User: The target is dephospho-CoA kinase from Candidatus Woesearchaeota archaeon, and the binder is a 73-residue minibinder.
Target sequence: MIIGLTGTICAGKSEVAKYLKSKGFECFVYSDILREEAAKRCIEQTRENLQKLGSSMKKEYGDGVLSKKILERVKTGKAVVDGVRTPCEVNELRRADDFFLIGVNAPPKVRYTRLRGRGRDGDPSSYEEFKRIDNLENRGKTEGQKINKCIKMADFLIINYGTLEDLKKKVDKMSEIFH
Starting binder, the first parent: QDEAFERLARFLGENVARNLRRQVEEASEEEAQGFFEIALRLADAEEESPEEAREALREFARSMGYDLDELLQ

Co-folded model of the target and the binder:
Amino acid sequence: MIIGLTGTICAGKSEVAKYLKSKGFECFVYSDILREEAAKRCIEQTRENLQKLGSSMKKEYGDGVLSKKILERVKTGKAVVDGVRTPCEVNELRRADDFFLIGVNAPPKVRYTRLRGRGRDGDPSSYEEFKRIDNLENRGKTEGQKINKCIKMADFLIINYGTLEDLKKKVDKMSEIFH
Amino acid sequence: QDEAFERLARFLGENVARNLRRQVEEASEEEAQGFFEIALRLADAEEESPEEAREALREFARSMGYDLDELLQ
């Protein structure tokens, strides 16, 4: 069973991944694959270098290359892939016999409130700025627009409106399908 | 009601549309506003026919007892 997670900023993907890990799922993140490749190639693991490496690998081996490398690394048959962002990544992961895509979303005001509470550098300082950046990601020819396309490809949509306990209940309902 | 859902499902995917319907059915009016805002953003992501997807969402909202334009003003 391989579960892919896609979703909008501050929708709760990391909490879903954390909960699945506590239930025995092996967690994979695309940046870890890039870090392994960078180490093999003796490339300094700065954010900029990892982005360049990822783009280079996709140009040489195809847009699904990182998903293919994740599939090669799954050991237990129970894995979660956090941060699926493109239809090509989804399509490559679907080559596994038992793959499910989970979309995680929440209302923009809820997501903005969570973003303000985390306090990261470069985060928008107003709700209007948040909406503008969020719209660019969802409406333009950017990574955000691809995330909405991935969400539409999902097998299950979690709308994370409420508490962490509500989120865990929604994951548990879906896990009944995995058995 | 079923026709409105089927139109929405063509644009959002059957699984996503079904999950959305269930969550709207269980929602307070306040929660439903947030759920339809999410659905609208997904409909607007449709490459080929975003206006048709938005209209399908309006019809679905109406079948659930909501006027989409009024709800999201």
Every structure and binding effect here is a computational prediction; nothing was measured in the lab.

User: The first design is p.Phe35Trp/p.Arg41Lys, both in the binder's helix 3. In the parent, Phe35 sits against the target's Ile159. Arg41 touches Pro108, lies near the like-charged Arg111, and forms a salt bridge with Asp134 and a hydrogen bond with Asn135. Is the pair favourable or unfavourable for binding?

Advisor: Unfavourable, by a large predicted margin, so the parent stays. The model finds no dependable way to dock this variant, leaving no new contacts to compare. Lysine keeps the positive charge but has fewer ways to hydrogen-bond than arginine, which may matter beside Asp134 and Asn135. The tryptophan could equally be to blame.

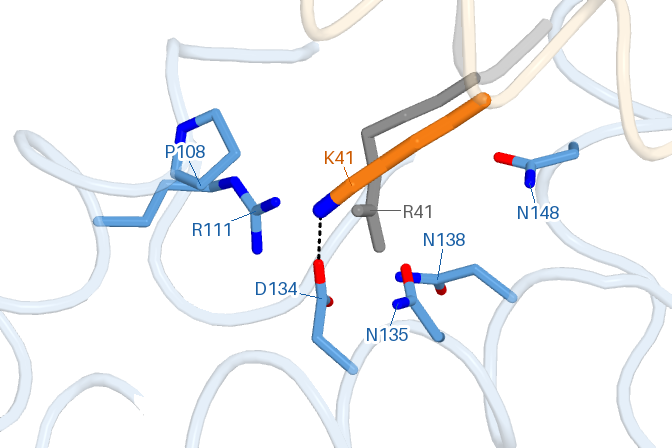
Close-up of p.Arg41Lys near the target's Pro108, Arg111, Asp134, Asn135, Asn138 and Asn148, with the old side chain gray, the new one orange and the target's residues blue. These views use one predicted model apiece and draw its polar contacts as dashes; a bond that most other predictions lack is treated as absent in the text.

User: Next is p.Asn15Gln/p.Arg41Phe/p.Leu42Ile/p.Glu46Gln. In the parent, Asn15 on helix 2 touches the target's Asp155, and Arg41 has the contacts just described. Leu42 on helix 3 meets Asn148, Ile151 and Lys152, while Glu46 in the following loop forms a salt bridge with Lys152. Do these swaps weaken the interaction?

Advisor: Yes, the predicted interaction is much weaker, and the parent is kept. Again the docking is too uncertain to read contacts from. The design gives up charge at two places, opposite the target's Asp134 and Lys152, which plausibly hurts, but four swaps together leave the blame unassigned.

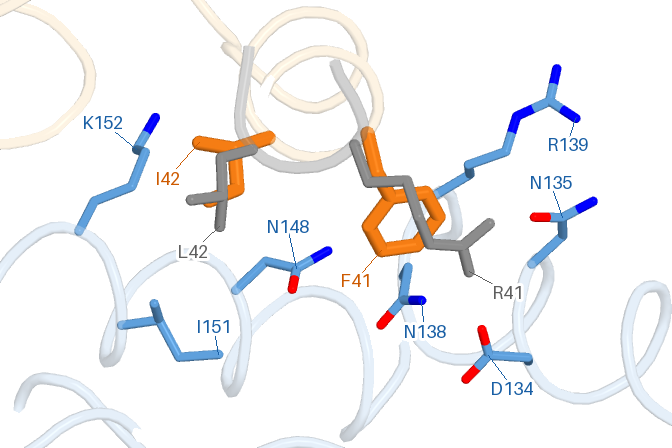
Close-up of p.Arg41Phe and p.Leu42Ile, the variant laid onto the earlier design's pose, with the target's Asp134, Asn135, Asn138, Arg139, Asn148, Ile151 and Lys152.

User: Now a single swap on helix 2, p.Asn19Leu. Asn19 lies against the target's Phe156, and its side chain hydrogen-bonds to the backbone of Leu157. Where does the variant land relative to the parent?

Advisor: Above it, in a plain predicted gain, so this becomes the parent. Leu19 now touches the target's Ala154, Asp155 and Leu157. The side-chain hydrogen bond is gone, but a larger nonpolar residue probably suits Ala154 and Leu157. Nearby, the binder's Asn15 now hydrogen-bonds to the backbone of Ala154.

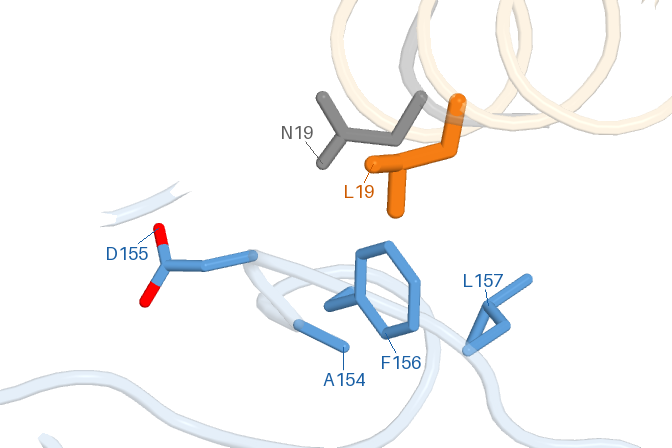
Close-up of p.Asn19Leu, the old binder laid onto the new pose, with the target's Ala154, Asp155, Phe156 and Leu157.

User: On that parent, consider p.Asn15Asp/p.Val16Tyr/p.Glu26Ala/p.Leu42His. On helix 2, Asn15 hydrogen-bonds to the target's backbone at Lys152 and Ala154, Val16 touches Lys152, and Glu26 forms a salt bridge with Lys173. On helix 3, Leu42 rests on Asn148 and Lys152. Does the binder bind better with these four?

Advisor: No, worse by prediction, and the parent stands. Asp15 holds no lasting contact and Ala26 only grazes the target's Lys173, while Tyr16 and His42 keep their predecessors' neighbours. The lost hydrogen bonds and salt bridge offer a likely reason, though no swap is tested separately.

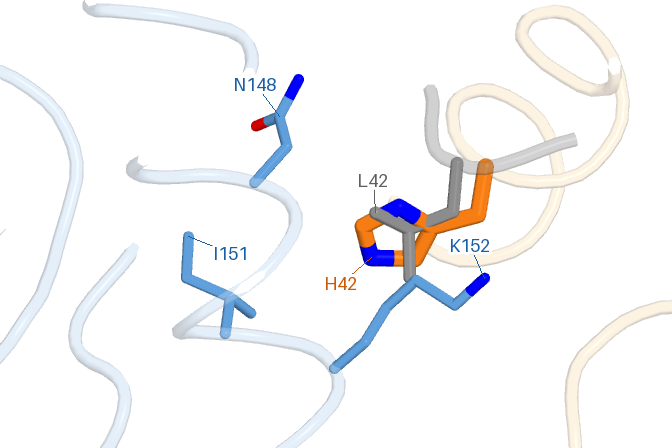
Close-up of p.Leu42His with the target's Asn148, Ile151 and Lys152.

User: The next design is p.Gln23Val/p.Glu31Asp/p.Gly34Ala/p.Ile38Val. Gln23 on helix 2 touches the target's Phe156 and Leu157 and hydrogen-bonds to the backbone of Leu157. On helix 3, Glu31 brushes Ile159, Tyr161 and Lys170, Gly34 brushes Asn105 and Ile159, and Ile38 touches Asn105 and Ile151. Is an increase in affinity expected?

Advisor: No; a large decrease is expected, and the parent remains. The predicted complex is too unsettled to show what the new residues touch. Valine cannot replace the hydrogen bond from the Gln23 side chain, which may contribute, but the four swaps cannot be separated here.

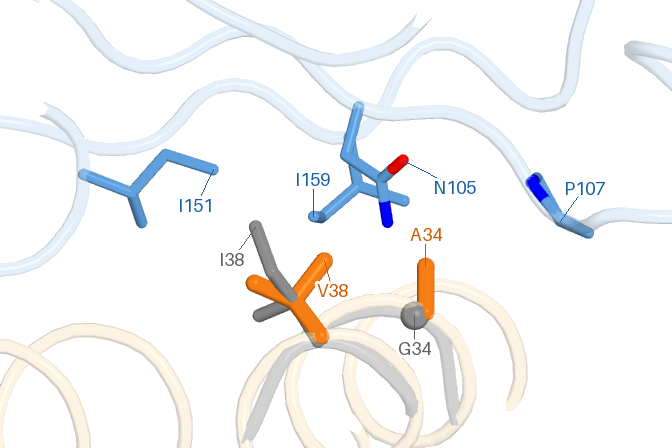
Close-up of p.Ile38Val and p.Gly34Ala, the variant laid onto the earlier design's pose, with the target's Asn105, Pro107, Ile151 and Ile159.

User: Back to position 19 alone, with p.Leu19Ala. The parent's leucine touches the target's Ala154, Asp155 and Leu157. Favourable or unfavourable?

Advisor: Unfavourable, a plain predicted loss, so Leu19 stays. Alanine reaches only the target's Leu157. Its smaller side chain probably gives up too much nonpolar contact. The binder's Gln23 also trades its hydrogen bond to the Leu157 backbone for contact with Ile159.

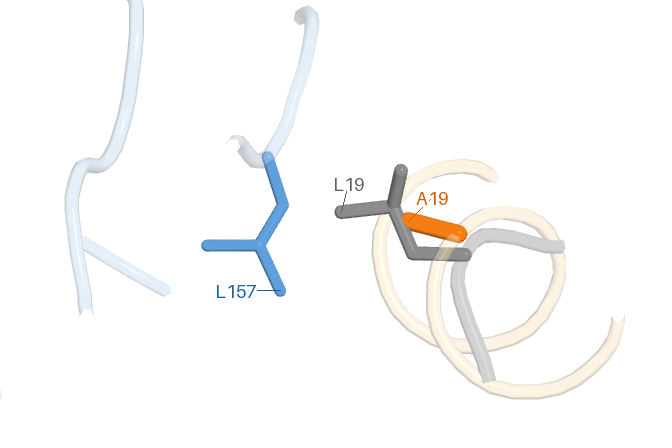
Close-up of p.Leu19Ala, the old binder laid onto the new pose, with the target's Leu157.

User: What about p.Ile38Val by itself? Ile38, on helix 3, touches the target's Asn105 and Ile151. Does the swap weaken the interaction?

Advisor: No, the interaction is predicted to tighten, and this variant becomes the parent. Val38 keeps Asn105 but loses Ile151, so the contacts don't explain the gain. The result does suggest that this swap alone was not what sank the earlier group containing it.

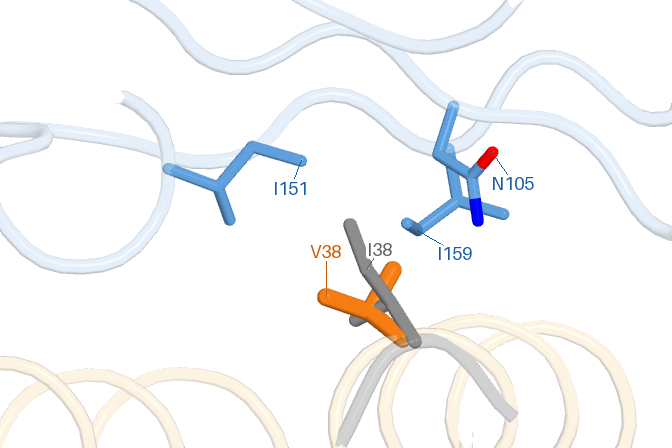
Close-up of p.Ile38Val with the target's Asn105, Ile151 and Ile159.

User: Now p.Leu20Lys/p.Arg41Leu. Leu20 on helix 2 has no lasting target contact. Arg41 on helix 3 touches the target's Thr8 and Asn138, sits near Arg111, and forms a salt bridge with Asp134; its backbone also hydrogen-bonds to Asn138. Where does this pair land?

Advisor: Far below the parent by prediction, so it is dropped. No trustworthy docked arrangement emerges. Leucine cannot form the salt bridge to the target's Asp134, a likely cost, though the new lysine at position 20 may share the blame.

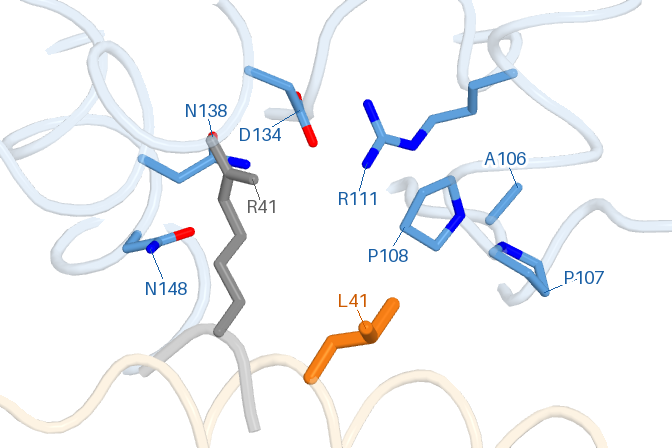
Close-up of p.Arg41Leu with the target's Ala106, Pro107, Pro108, Arg111, Asp134, Asn138 and Asn148.

User: Next, p.Asn15Ser alone on helix 2. Asn15 hydrogen-bonds to the target's backbone at Lys152 and Ala154. Does the binder do better with serine?

Advisor: No, it is predicted to bind worse, and Asn15 is retained. Ser15 only skims the target's Lys152 and Ala154, without the hydrogen bonds. It is still polar, but probably too short.

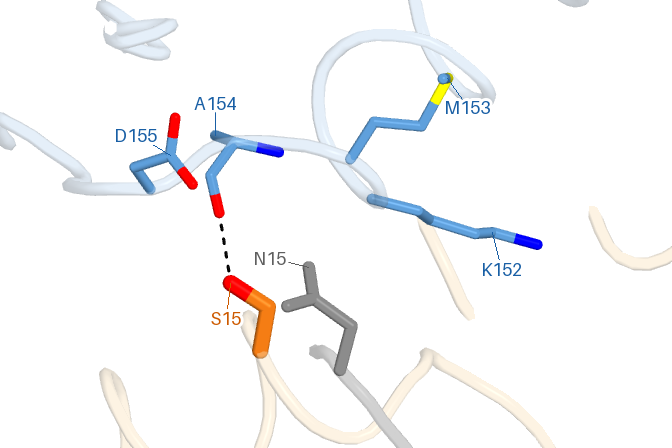
Close-up of p.Asn15Ser with the target's Lys152, Met153, Ala154 and Asp155.

User: Four swaps follow: p.Leu19Ser/p.Arg22Trp/p.Gly34Ala/p.Ala45Ser. On helix 2, Leu19 touches the target's Ala154, Asp155, Phe156 and Leu157, while Arg22 has no steady partner. Gly34 on helix 3 grazes Ile159. Ala45, in the loop after it, touches Asn138 and hydrogen-bonds through its backbone to Gln145. Is higher affinity expected?

Advisor: Yes, a plain increase is expected, and all four carry forward into the new parent. Ser19 touches the target's Phe156 and Leu157 and hydrogen-bonds to the Leu157 backbone. Trp22 meets Phe156, Lys170 and Lys173, Ala34 meets Pro107 and Tyr161, and Ser45 touches Asn148 and hydrogen-bonds to Lys152. The new aromatic contact with Phe156 may help, but the whole pose shifts, so no one swap earns the credit.

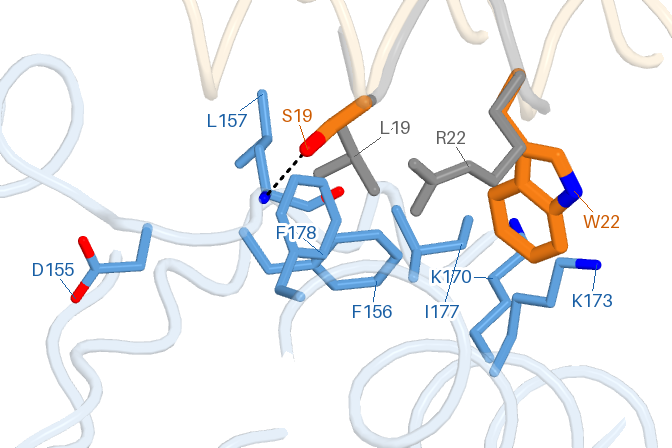
Close-up of p.Leu19Ser and p.Arg22Trp, the old binder laid onto the new pose, with the target's Asp155, Phe156, Leu157, Lys170, Lys173, Ile177 and Phe178.

User: From there, try p.Ser19Asn/p.Trp22Arg/p.Glu30Gln/p.Ser45Asp. Ser19, Trp22 and Ser45 have the contacts just given, and Glu30 on helix 3 touches and hydrogen-bonds to the target's Tyr161. Favourable or unfavourable?

Advisor: Strongly unfavourable in the prediction, so the parent holds. Asn19 keeps Phe156 and the hydrogen bond to the Leu157 backbone. Arg22 merely brushes Ile177, and Gln30 loses Tyr161. Asp45 touches Asn148 and gains a salt bridge with the target's Arg139, yet that doesn't rescue the group. Losing tryptophan's broad contact is a plausible cause, not an isolated one.

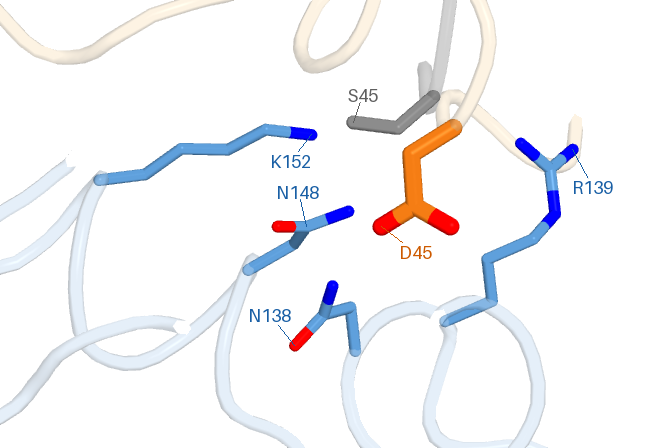
Close-up of p.Ser45Asp with the target's Asn138, Arg139, Asn148 and Lys152.

User: The next group is p.Phe11Tyr/p.Gln23Val/p.Phe35Leu/p.Glu37Asp. Phe11 on helix 1 grazes the target's Lys152. Gln23 on helix 2 touches Ile159 and Lys170 and hydrogen-bonds to Lys170 and to the backbone of Leu157 and Ile159. On helix 3, Phe35 touches Ile159 and Glu37 skims Pro107 and Pro108. Do these swaps weaken binding?

Advisor: Yes, much weaker binding is predicted, and the parent is unchanged. Tyr11, Leu35 and Asp37 keep the same target neighbours, whereas Val23 has no lasting contact. Valine's inability to replace glutamine's side-chain hydrogen bonds is the likeliest reason, though the other three swaps are not cleared.

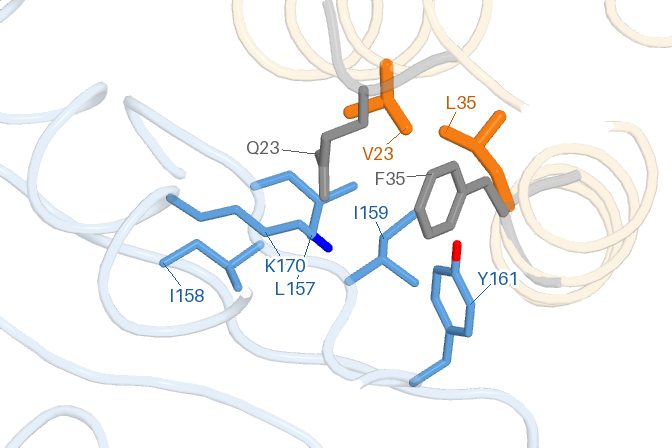
Close-up of p.Gln23Val and p.Phe35Leu with the target's Leu157, Ile158, Ile159, Tyr161 and Lys170.

User: Now p.Leu20Phe/p.Asp44Glu. Leu20 on helix 2 just reaches the target's Ile159; Asp44, near the end of helix 3, has no steady target contact. Where does this one land?

Advisor: Above the parent, a plain predicted improvement, and it takes over as parent. Phe20 now rests firmly on the target's Ile159, while Glu44 still touches nothing lasting. The larger nonpolar ring probably helps, although the two swaps were not separated. It comes despite the loss of the hydrogen bond from Ser45 and the salt bridge from Glu46, both to the target's Lys152.

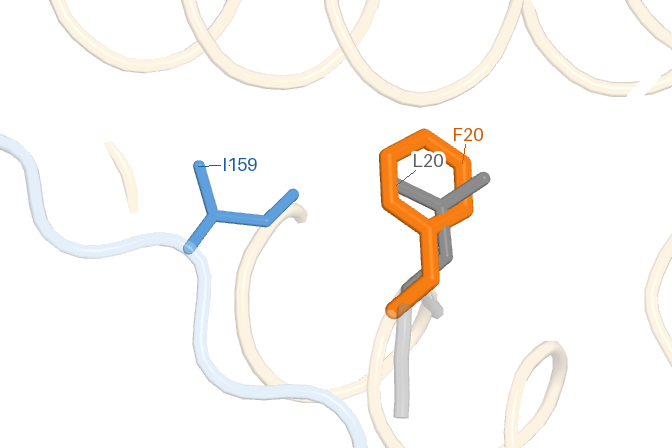
Close-up of p.Leu20Phe with the target's Ile159.

User: On this parent, take p.Leu12Pro/p.Gln23Leu/p.Ala34Lys/p.Leu42Ile. Leu12 on helix 1 skims the target's Lys152, and Gln23 has the contacts listed before. On helix 3, Ala34 touches Tyr161, and Leu42 touches Asn148, Ile151 and Lys152, with a backbone hydrogen bond to Lys152. Does the binder improve?

Advisor: No, it is predicted to be far worse, and the parent stays. The model cannot place the variant reliably, so its contacts are unknown. Proline tends to disrupt helices, a reasonable suspicion for position 12, but the other swaps could contribute too.

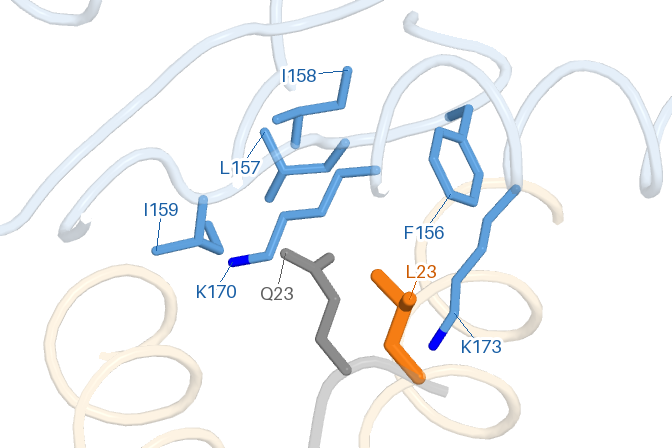
Close-up of p.Gln23Leu with the target's Phe156, Leu157, Ile158, Ile159, Lys170 and Lys173.

User: Position 12 again, alone this time: p.Leu12Arg. Leu12 only skims the target's Lys152. Is an increase in affinity expected?

Advisor: No; a large decrease is expected, so Leu12 remains. Arg12 still just skims Lys152, and placing two positive charges near each other is a likely problem. Nearby, the binder's Phe11 loses its backbone hydrogen bond to Lys152, and Val16 lets go of Lys152 and Leu157.

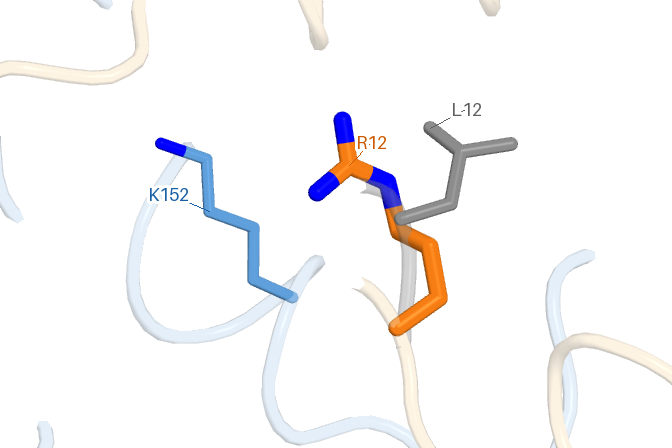
Close-up of p.Leu12Arg with the target's Lys152.

User: Then p.Ser19Val/p.Glu47Tyr. Ser19 on helix 2 touches the target's Phe156 and hydrogen-bonds to the Leu157 backbone; Glu47, in the loop after helix 3, forms a salt bridge with Lys152. Favourable or unfavourable?

Advisor: Unfavourable, with a large predicted loss, so neither swap is kept. Val19 touches the target's Phe156 and Ile177, and Tyr47 still touches Lys152. What disappears is the hydrogen bond at 19 and the salt bridge at 47; either loss, or both, could explain the drop.

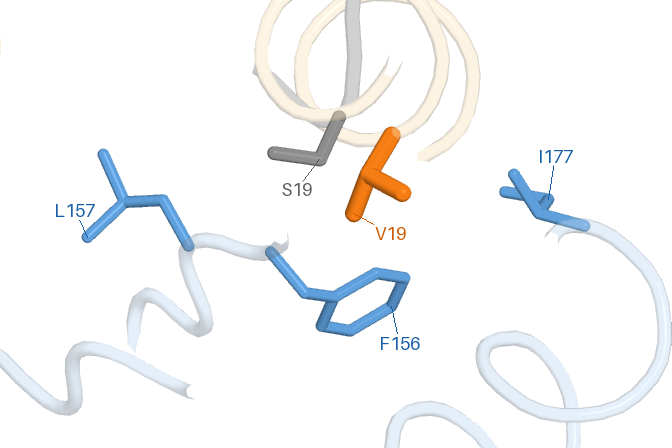
Close-up of p.Ser19Val with the target's Phe156, Leu157 and Ile177.

User: Finally, p.Gln23Glu alone. Gln23 touches the target's Ile159 and Lys170, and hydrogen-bonds to Lys170 and to the backbone of Leu157 and Ile159. Does the swap weaken the interaction?

Advisor: Yes, a plain weakening is predicted, and Gln23 stays. Glu23 forms a salt bridge with Lys170 and keeps the Ile159 backbone hydrogen bond, but loses the one to Leu157. The added charge attraction apparently doesn't repay that loss.

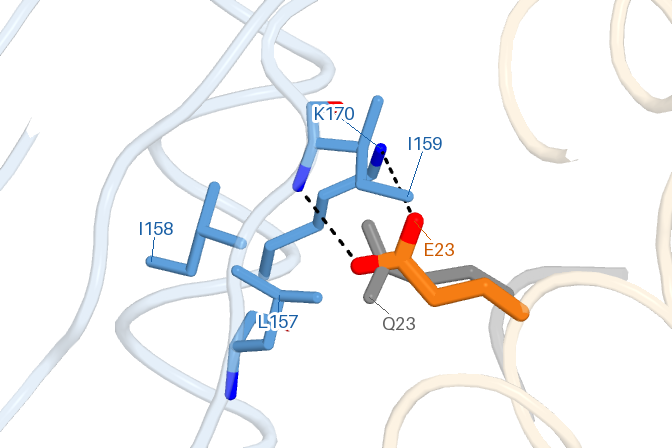
Close-up of p.Gln23Glu with the target's Leu157, Ile158, Ile159 and Lys170.

User: Which design is best overall?

Advisor: The parent set by p.Leu20Phe/p.Asp44Glu, predicted to bind far better than the start. It differs from the start by p.Asn19Ser/p.Leu20Phe/p.Arg22Trp/p.Gly34Ala/p.Ile38Val/p.Asp44Glu/p.Ala45Ser.
Final binder: QDEAFERLARFLGENVARSFRWQVEEASEEEAQAFFEVALRLAESEEESPEEAREALREFARSMGYDLDELLQ

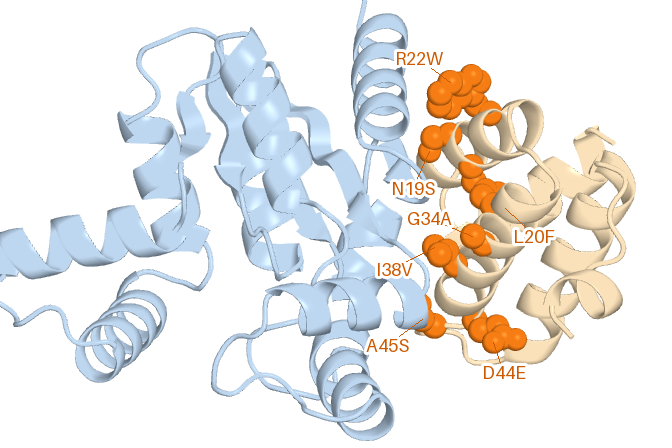
The whole final complex, target pale blue and binder pale orange, with the side chains that differ from the start as orange spheres.

User: So what does this target want from a binder?

Advisor: The predictions favor a helix 2 that mixes polar and nonpolar side chains along the target's 152–159 stretch. Position 23 wants glutamine: glutamate alone is worse, and the groups carrying valine or leucine fare far worse. Position 15 wants asparagine; serine alone is worse, and aspartate and glutamine appear only in losing groups. Position 19 depends on its surroundings: leucine beats asparagine and alanine in one setting, while serine arrives later within a winning group. Large aromatics look useful at 20, against the target's Ile159, and at 22, against Phe156 and the lysines at 170 and 173, though both arrived with other swaps.

On helix 3, valine at 38 is favored over isoleucine by a direct test. Arg41, Leu42 and Phe35 are best left alone: every group that changes any of them loses, though none was tested singly. Alanine at 34 appears in both a winning and a losing group, so it remains unsettled.

Around the target's Lys152, avoid adding positive charge: arginine at position 12 is costly on its own. An acid at 47 suits that lysine, with the caution that its replacement was tested only alongside another swap. More broadly, a new salt bridge is no guarantee of a better design if it costs hydrogen bonds or nonpolar contact elsewhere.